# Designing an antibody against an N-acetyltransferase

Target, a Betaproteobacteria N-acetyltransferase: METMTAAIYATRVHLRLLVEDDLEMTLAWRNRDEVRRWFKQSDVISLESHRAWFTKHQLVDDAFMFVVEENATNAPVGQVSIYAIDREVGEAEVGRFIAAPGISGQGYMRDAISALVHFAFSDLRLQRVYLEVLADNARAIRLYESLAFRKHGEHDGLVVMELRAG

Starting Fv, numbered sequentially along each chain (H: heavy, L: light; target residues unprefixed): VH: QVQLVESGGGVVQPGRSLRLSCAASGFIFDHYNMHWVRQAPGKGLEWVALIKLLEGRKYYSDSVKGRFTISRDNSKNTLYLQLKSLRPDDTAVYYCVGSIQKISKMGDVHWGQGTLVTVSS VL: DIQMTQSPSSLSASIGDRVTITCRASRHIDKRLNWYQHKPGRAPKLLIYEVSKLKAGVPSRFSGSGSGTDFTFTISSLQPEDFATYYCQQFSSRSWAFGGGTKVDIK

A model of the two together, with the target as the first chain:
């Protein structure tokens, strides 16, 4: 998996790996108020902390962070990620779904999450992906349900949702 | 020079608790997955626990799950293992081990010299 | 958990002998297997990672082969410093597992 270099294409978007040159843009996305409130750690993040986070992710092969780009323009429209990948158990967590400003309601993130799930099942050969979402984030829960995720449990105000291959 | 130095071992009665520490130096501690590995007298090496560099995710062998807790303090370059409800078969030398997870770096592993835990009445 | 079955548990050999140790995983582990040397009073020493890759400074008389579930470690010509216990070790993103060890003694 250290050699994953090809973009993952869907109908309107593709996923490419996050690179260092993206970090100022993705920091700005992450630090918007409407984004921060849905993260467990809701504080504003410094560029130094964001770079440190990125550096740690370059040291592992059980996580991939993607930038979502529109196919027609290559314009960045968001981020999706997969992490805690375990090939022996056959599962991974998906999350850190962040839309770029002004693209809500256009279906790009739905397409991106669908492409990520396909990558998990076909390329990584996993049998299960799961995510955590704040229980009061009804919009996100409805989105995940539309992608066939189902509630699997809850803890500490978080709903765990999962999707199985097959 | 890379060093991992374990401490906190000793003799303890069954049912009691101990906390082991591992002081790290000579490498960027925050960039390593950290493990505990033990060896009982006359037995082989046994993996005990892992705490990952990302988000502090923790994993345990079945033999210690529910009884042992691994943790780390990156500001002090220190790994910990809290051993609760100790049994005689937990008697072992406990090693602190640091590794990079990425497969191209698997040759980058560091071991401590171990600390002895003896559980006997 | 993955079980690693290592054989033999011990062997006796003379200097110059070819030594072969085998390790079997309870399920397919691709190439996620390392070999360690362990001498009393010392920390375990990684010799081979990813089945066949020698760690820097490890003599070429050590080698490894295999994939999937069946793995072999070989010392082509045993030297005095090679008397030790050897362990195979599986690794995954969430756990490690060691074989039971093979003690290599002087004949």
């Amino acid at each position: 998996m250290e050699t994953m270099t090809a973009a993952i294409y869907a109908t309107r978007v593709h996923l490419r790996l996050l690179v260092e040159d993206d970090l100022e843009m993705t920091l700005a996305w992450r630090n918007r108020d409407e984004v921060r409130r849905w993260f467990k750690q809701s504080d504003v993040i410094s560029l130094e902390s964001h770079r440190a986070w990125f550096t740690k992710h370059q040291l592992v092969d059980d996580a991939f962070m993607f930038v979502v780009e529109e196919n027609a323009t290559n314009a960045p429209v968001g981020q999706v990620s997969i992490y805690a990948i375990d090939r022996e158990v056959g599962e991974a967590e998906v999350g850190r779904f962040i839309a770029a400003p002004g693209i809500s309601g256009q279906g790009y993130m739905r397409d991106a999450i669908s492409a990520l799930v396909h990558f998990a099942f076909s390329d990584l050969r996993l049998q299960r992906v799961y995510l955590e979402v704040l229980a009061d984030n009804a919009r996100a829960i409805r989105l995940y349900e539309s992608l066939a995720f189902r509630k699997h449990g809850e803890h500490d105000g978080l709903v765990v949702m999962e999707l199985r291959a097959g | 020079q890379v060093q991992l130095v374990e401490s906190g071992g000793g003799v303890v009665q069954p049912g009691r608790s101990l906390r082991l520490s591992c002081a790290a130096s000579g490498f960027i501690f925050d960039h390593y997955n950290m493990h505990w590995v033990r060896q009982a007298p006359g037995k082989g090496l046994e993996w005990v626990a892992l705490i990952k560099l990302l988000e502090g995710r923790k994993y345990y062998s079945d033999s210690v799950k529910g009884r042992f807790t691994i943790s780390r303090d990156n500001s002090k370059n220190t790994l910990y293992l809290q051993l609760k409800s100790l049994r005689p078969d937990d008697t072992a030398v406990y090693y602190c081990v640091g590794s990079i997870q990425k497969i191209s770096k698997m040759g980058d592993v560091h071991w401590g010299q171990g600390t002895l835990v003896t559980v006997s009445s | 958990d993955i079980q690693m079955t290592q054989s033999p548990s011990s062997l006796s050999a003379s200097i110059g002998d070819r030594v072969t140790i085998t390790c079997r995983a309870s399920r397919h582990i691709d190439k996620r297997l390392n070999w360690y040397q362990h001498k009393p009073g010392r920390a375990p020493k990684l010799l081979i990672y990813e089945v066949s890759k020698l760690k820097a400074g490890v003599p070429s008389r050590f080698s490894g082969s295999g994939s999937g579930t069946d793995f072999t470690f070989t010392i082509s010509s045993l030297q005095p410093e090679d008397f030790a216990t050897y362990y195979c070790q599986q690794f995954s993103s969430r756990s490690w597992a060691f074989g039971g060890g093979t003690k290599v003694d002087i004949k």

All structures and binding effects here are predicted by computation, not measured.

## CDR-H1 and CDR-H2

Problem: Would a design with H:L53N, H:L54F, H:E55W and H:R57K outbind the starting antibody, our first template?

Solution: Probably not; it is predicted to fall far short, with no reliable pose. The leucines cover the target's K56–V60 stretch, while H:E55 pairs with R96 and H:R57 with E93. Added bulk and altered polarity may spoil this fit.

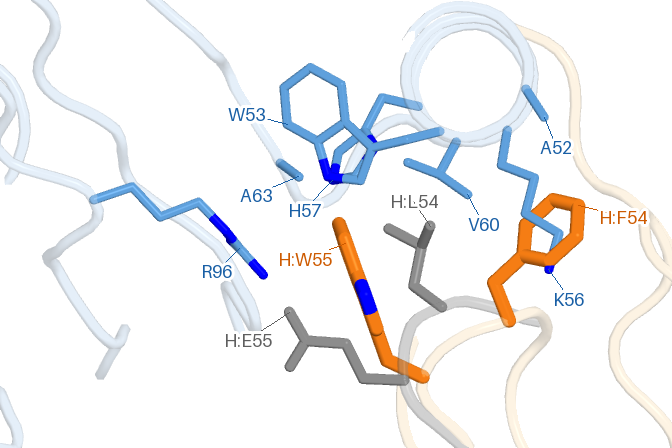
H:E55W and H:L54F overlaid on the earlier pose near K56, V60 and R96, with old side chains gray, new ones orange and target residues blue. The close-ups each come from a single predicted structure, whose polar contacts are dashed; a bond that most other predictions lack is treated as absent in the text.

Problem: True or false: H:I28T, H:H31M, H:G56D and H:Q101L together cost binding.

Solution: True; the predicted loss is large and the pose uncertain. H:I28 and H:G56 have no steady contacts, but H:H31 rests on L59, and H:Q101 hydrogen-bonds to D61 and D62. Leucine's side chain cannot supply such bonds, a possible cause.

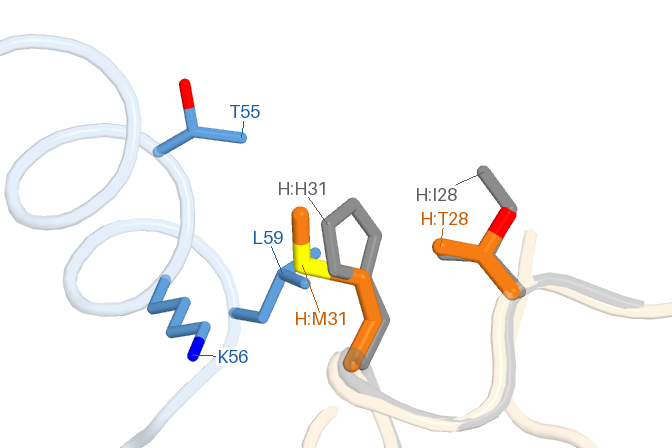
H:H31M and H:I28T near T55, K56 and L59.

Problem: If we make H:L54I, do we lose affinity?

Solution: No, predicted affinity rises, and this becomes the template. Isoleucine keeps leucine's packing on K56 and H57 but leaves V60. Its branching may suit the helix surface, though the contacts show no obvious gain.

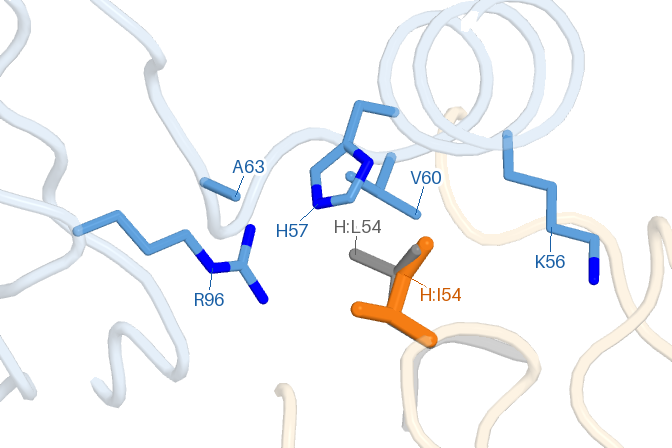
H:L54I beside K56, H57 and V60.

## The CDR3 loops and their neighbours

Problem: Rank H:S104G plus L:R94L against the template: which binds more strongly?

Solution: The template, by a wide predicted margin; the design finds no dependable pose. H:S104 has no steady contact, whereas L:R94 forms salt bridges with D86 and E91 and a hydrogen bond with Y130. Leucine may suit this polar patch poorly, or glycine may loosen CDR-H3.

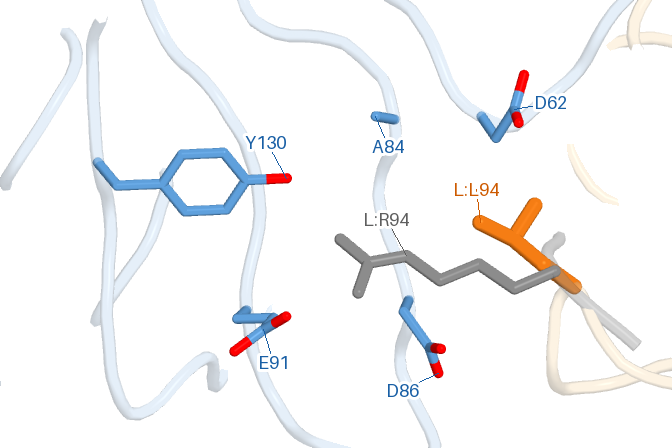
L:R94L overlaid on the earlier pose near D86, E91 and Y130.

Problem: Assuming H:I28T were built alone, would it beat the template?

Solution: Most likely, yes, and it is carried forward. Neither residue touches the target steadily, so contacts do not explain the predicted gain. This substitution also belonged to an earlier losing group, which shows how combinations can hide a benefit.

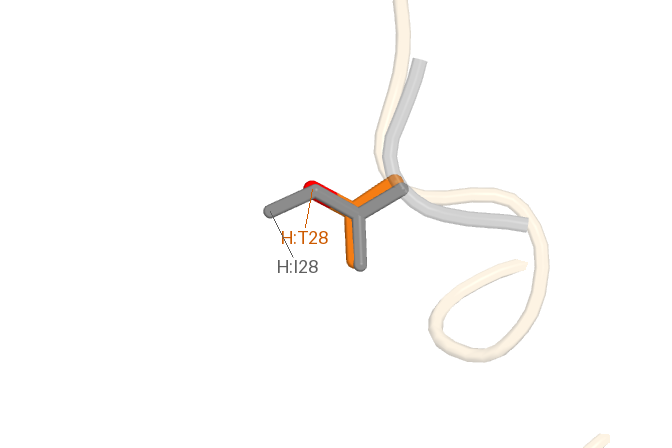
H:I28T, with no target residue close enough to draw.

Problem: True or false: H:I54V, H:R57M, H:I100T and H:K102T together weaken binding.

Solution: True, and greatly, the prediction says. Valine preserves the packing on K56 and H57, but methionine trades the E93 salt bridge for packing on Y83 and A84. H:T100 loses a faint touch on L59. H:T102 bonds backbone to backbone with L59, yet lacks lysine's Q58 hydrogen bond and packing along L59–D61. H:I103 also loses its backbone bond to D61. These losses plausibly add up.

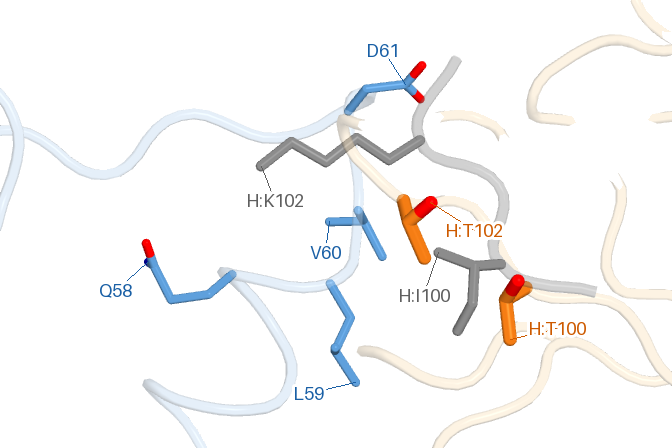
H:K102T and H:I100T beside Q58, L59, V60 and D61.

Problem: If we make H:E55V and L:E50N, does affinity fall?

Solution: Yes, it is predicted to fall. Valine gives up the R96 salt bridge and gains no steady contact. Asparagine removes a negative charge near the target's E2, but any relief seems insufficient.

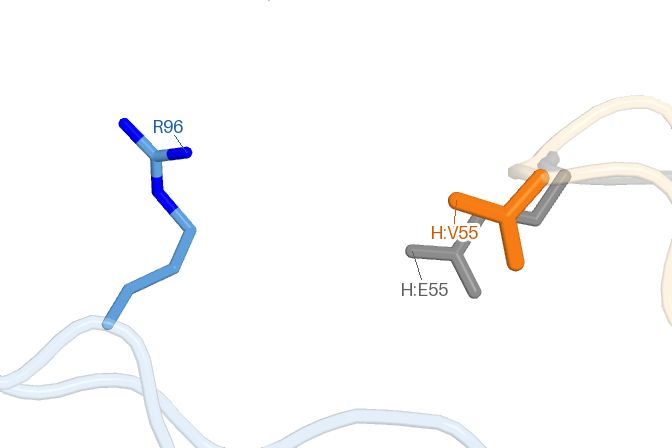
H:E55V near R96.

## The light chain and CDR-H3 along the target's acidic loops

Problem: Which binds more strongly, the template or a design with H:G56D, L:F91L, L:S93P and L:R94Q?

Solution: The design is predicted stronger and becomes the template. H:D56 and L:L91, like their predecessors, make no steady contact. Proline keeps serine's packing on D62 but loses its hydrogen bond to the I85 backbone. Glutamine now supplies that bond and still lies against D86, without arginine's salt bridges to D86 and E91. Nearby, H:Q101 gains a hydrogen bond to D61, and H:K102 a backbone bond to L59. The credit belongs to the group.

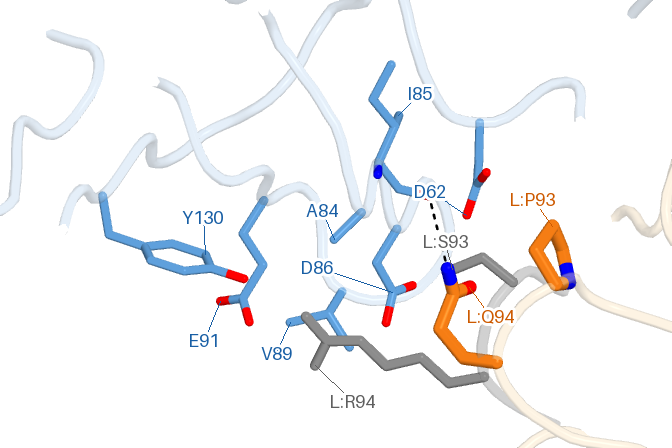
L:R94Q and L:S93P near D62, I85, D86 and E91.

Problem: Would H:M106A with L:R27L outbind the template?

Solution: Most likely, yes; the pair is predicted better and is kept. Position H:106 stays out of steady contact. L:R27 only grazes E88, whereas leucine packs against it, and the L:D1 backbone gains a hydrogen bond there. A closer fit around E88 may help, though alanine could contribute indirectly.

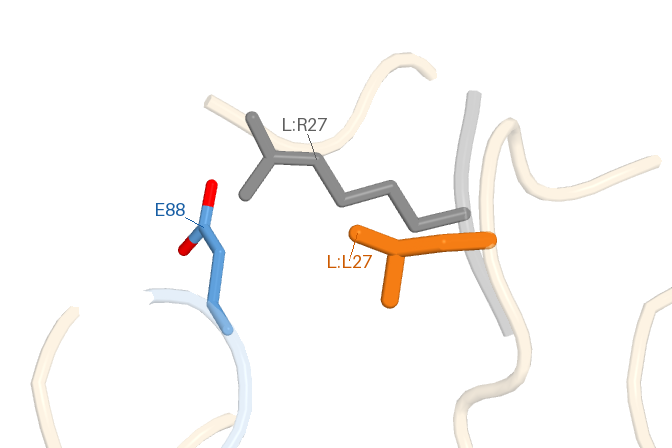
L:R27L beside E88.

Problem: True or false: L:R32S costs binding.

Solution: True, with a large predicted loss. Arginine forms a salt bridge with D61; short, neutral serine instead hydrogen-bonds to E88. The H:D30–K56, H:K102–L59 and L:D1–E88 links also disappear, suggesting that arginine helps position both chains.

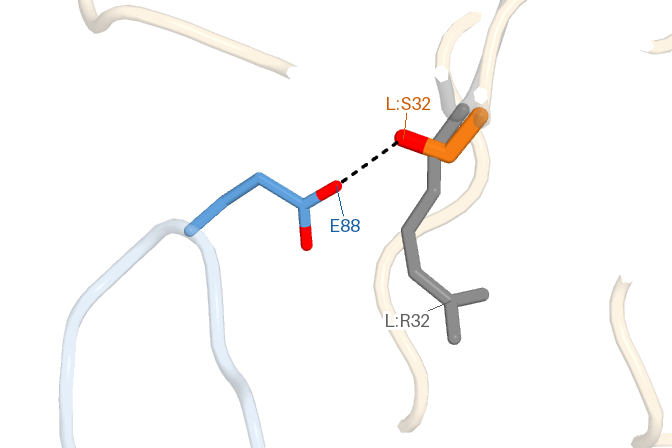
L:R32S near E88, with the old binder laid onto the new pose.

Problem: If we make H:K102H and L:Q94K, do we lose affinity?

Solution: Yes, predicted affinity falls sharply. Histidine packs on V60 and D61 but loses the backbone bond to L59. L:K94 abandons I85 and D86 for an E91 salt bridge and a Y130 hydrogen bond. H:D30 parts from K56, and H:L53 from L59 and V60, so the new contacts may come at the heavy chain's expense.

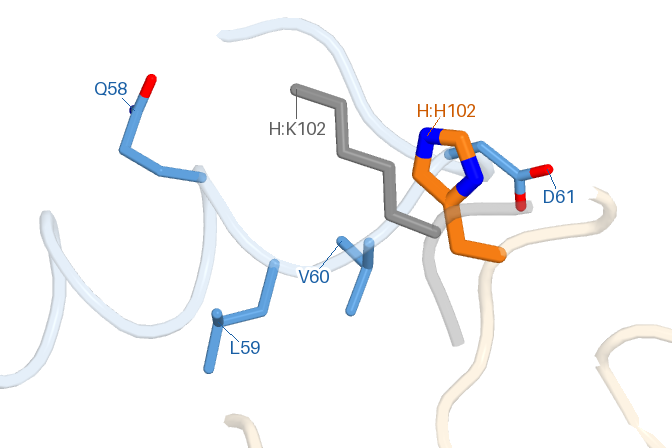
H:K102H beside Q58, L59, V60 and D61.

Problem: How does a design with H:D30N, H:Q101A, H:K102S and L:R32G rank against the template?

Solution: It is predicted far weaker, and its pose cannot be trusted. The substitutions remove the charges that pair with K56 and D61, the glutamine that bonds to D61 and D62, and the lysine lying against D61. Too little polar support probably remains.

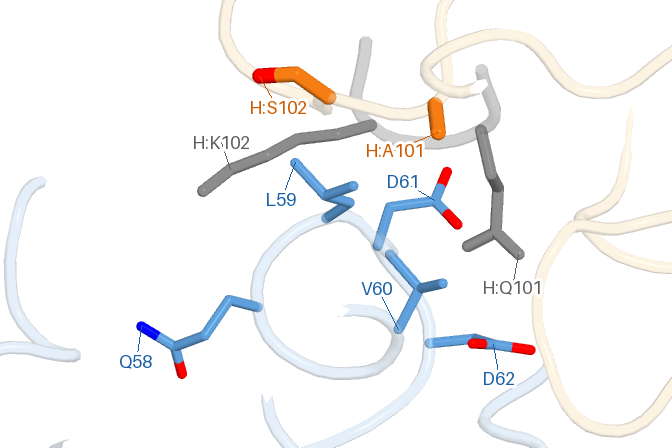
H:Q101A and H:K102S near the Q58–D62 stretch.

Problem: Assuming L:Q94R were built, would it beat the template?

Solution: Probably not; it is predicted to fall short. Arginine restores salt bridges to D86 and E91, but the I85 backbone bond goes, as does H:D30's bridge to K56. In this template, glutamine's fit appears worth more than charge pairing.

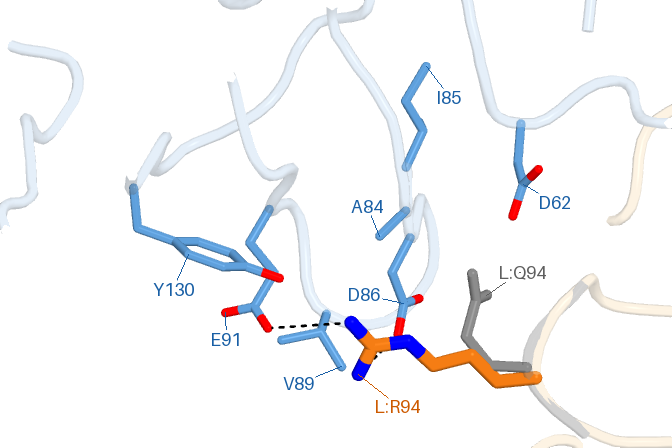
L:Q94R near I85, D86 and E91.

## Around CDR-H2 and the base of CDR-H3

Problem: True or false: H:E55K costs binding.

Solution: False; predicted binding is about the same, and the template stays. Glutamate pairs with R96, while lysine pairs with E93. Either charge can find a partner, which may explain why the reversal is tolerated.

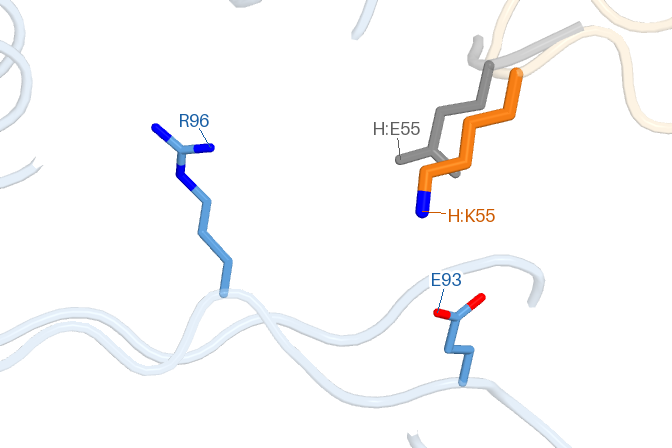
H:E55K near E93 and R96.

Problem: If we make H:Y59L and H:I100V, does affinity fall?

Solution: Yes, a drop is predicted. Leucine loses tyrosine's faint contact with A84, while valine packs on the target's L59, which isoleucine only brushes. The H:R57–E93, H:Q101–D61 and L:D1–E88 links vanish, apparently outweighing that packing and a new L:S92–E88 hydrogen bond.

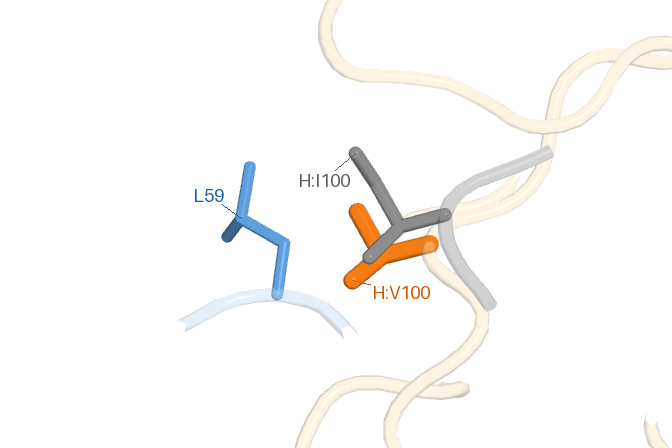
H:I100V beside the target's L59.

## The whole interface

The best design carries H:I28T, H:L54I, H:G56D, H:M106A, L:R27L, L:F91L, L:S93P and L:R94Q. It is predicted to bind far better than the start, with a confidently modelled interface.

Its sequence: VH: QVQLVESGGGVVQPGRSLRLSCAASGFTFDHYNMHWVRQAPGKGLEWVALIKLIEDRKYYSDSVKGRFTISRDNSKNTLYLQLKSLRPDDTAVYYCVGSIQKISKAGDVHWGQGTLVTVSS VL: DIQMTQSPSSLSASIGDRVTITCRASLHIDKRLNWYQHKPGRAPKLLIYEVSKLKAGVPSRFSGSGSGTDFTFTISSLQPEDFATYYCQQLSPQSWAFGGGTKVDIK

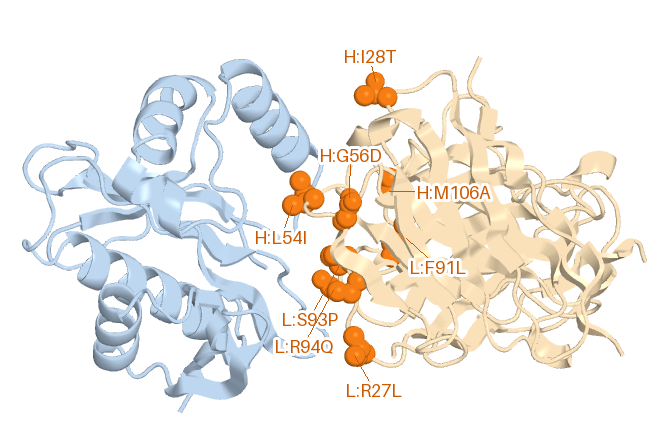
The final complex, with the target pale blue, the binder pale orange and the changed side chains as orange spheres.

The predictions favor hydrophobic side chains against K56–V60, with leucine at H:53 and isoleucine at H:54, alongside acidic H:D30 for K56. At D61 and D62, they favor keeping basic L:R32 and H:K52, hydrogen-bonding H:Q101, and H:K102 and H:I103 with their backbone bonds. H:R57 pairs with E93, and H:55 accepts glutamate or lysine. On the light chain, they favor glutamine at L:94 for the I85 backbone, while L:P93 against D62 and L:L27 against E88 have support only in combination.

They argue against shortening L:R32, stripping polar groups from the D61–D62 contacts, and placing a positive charge at L:94 merely because acids lie nearby.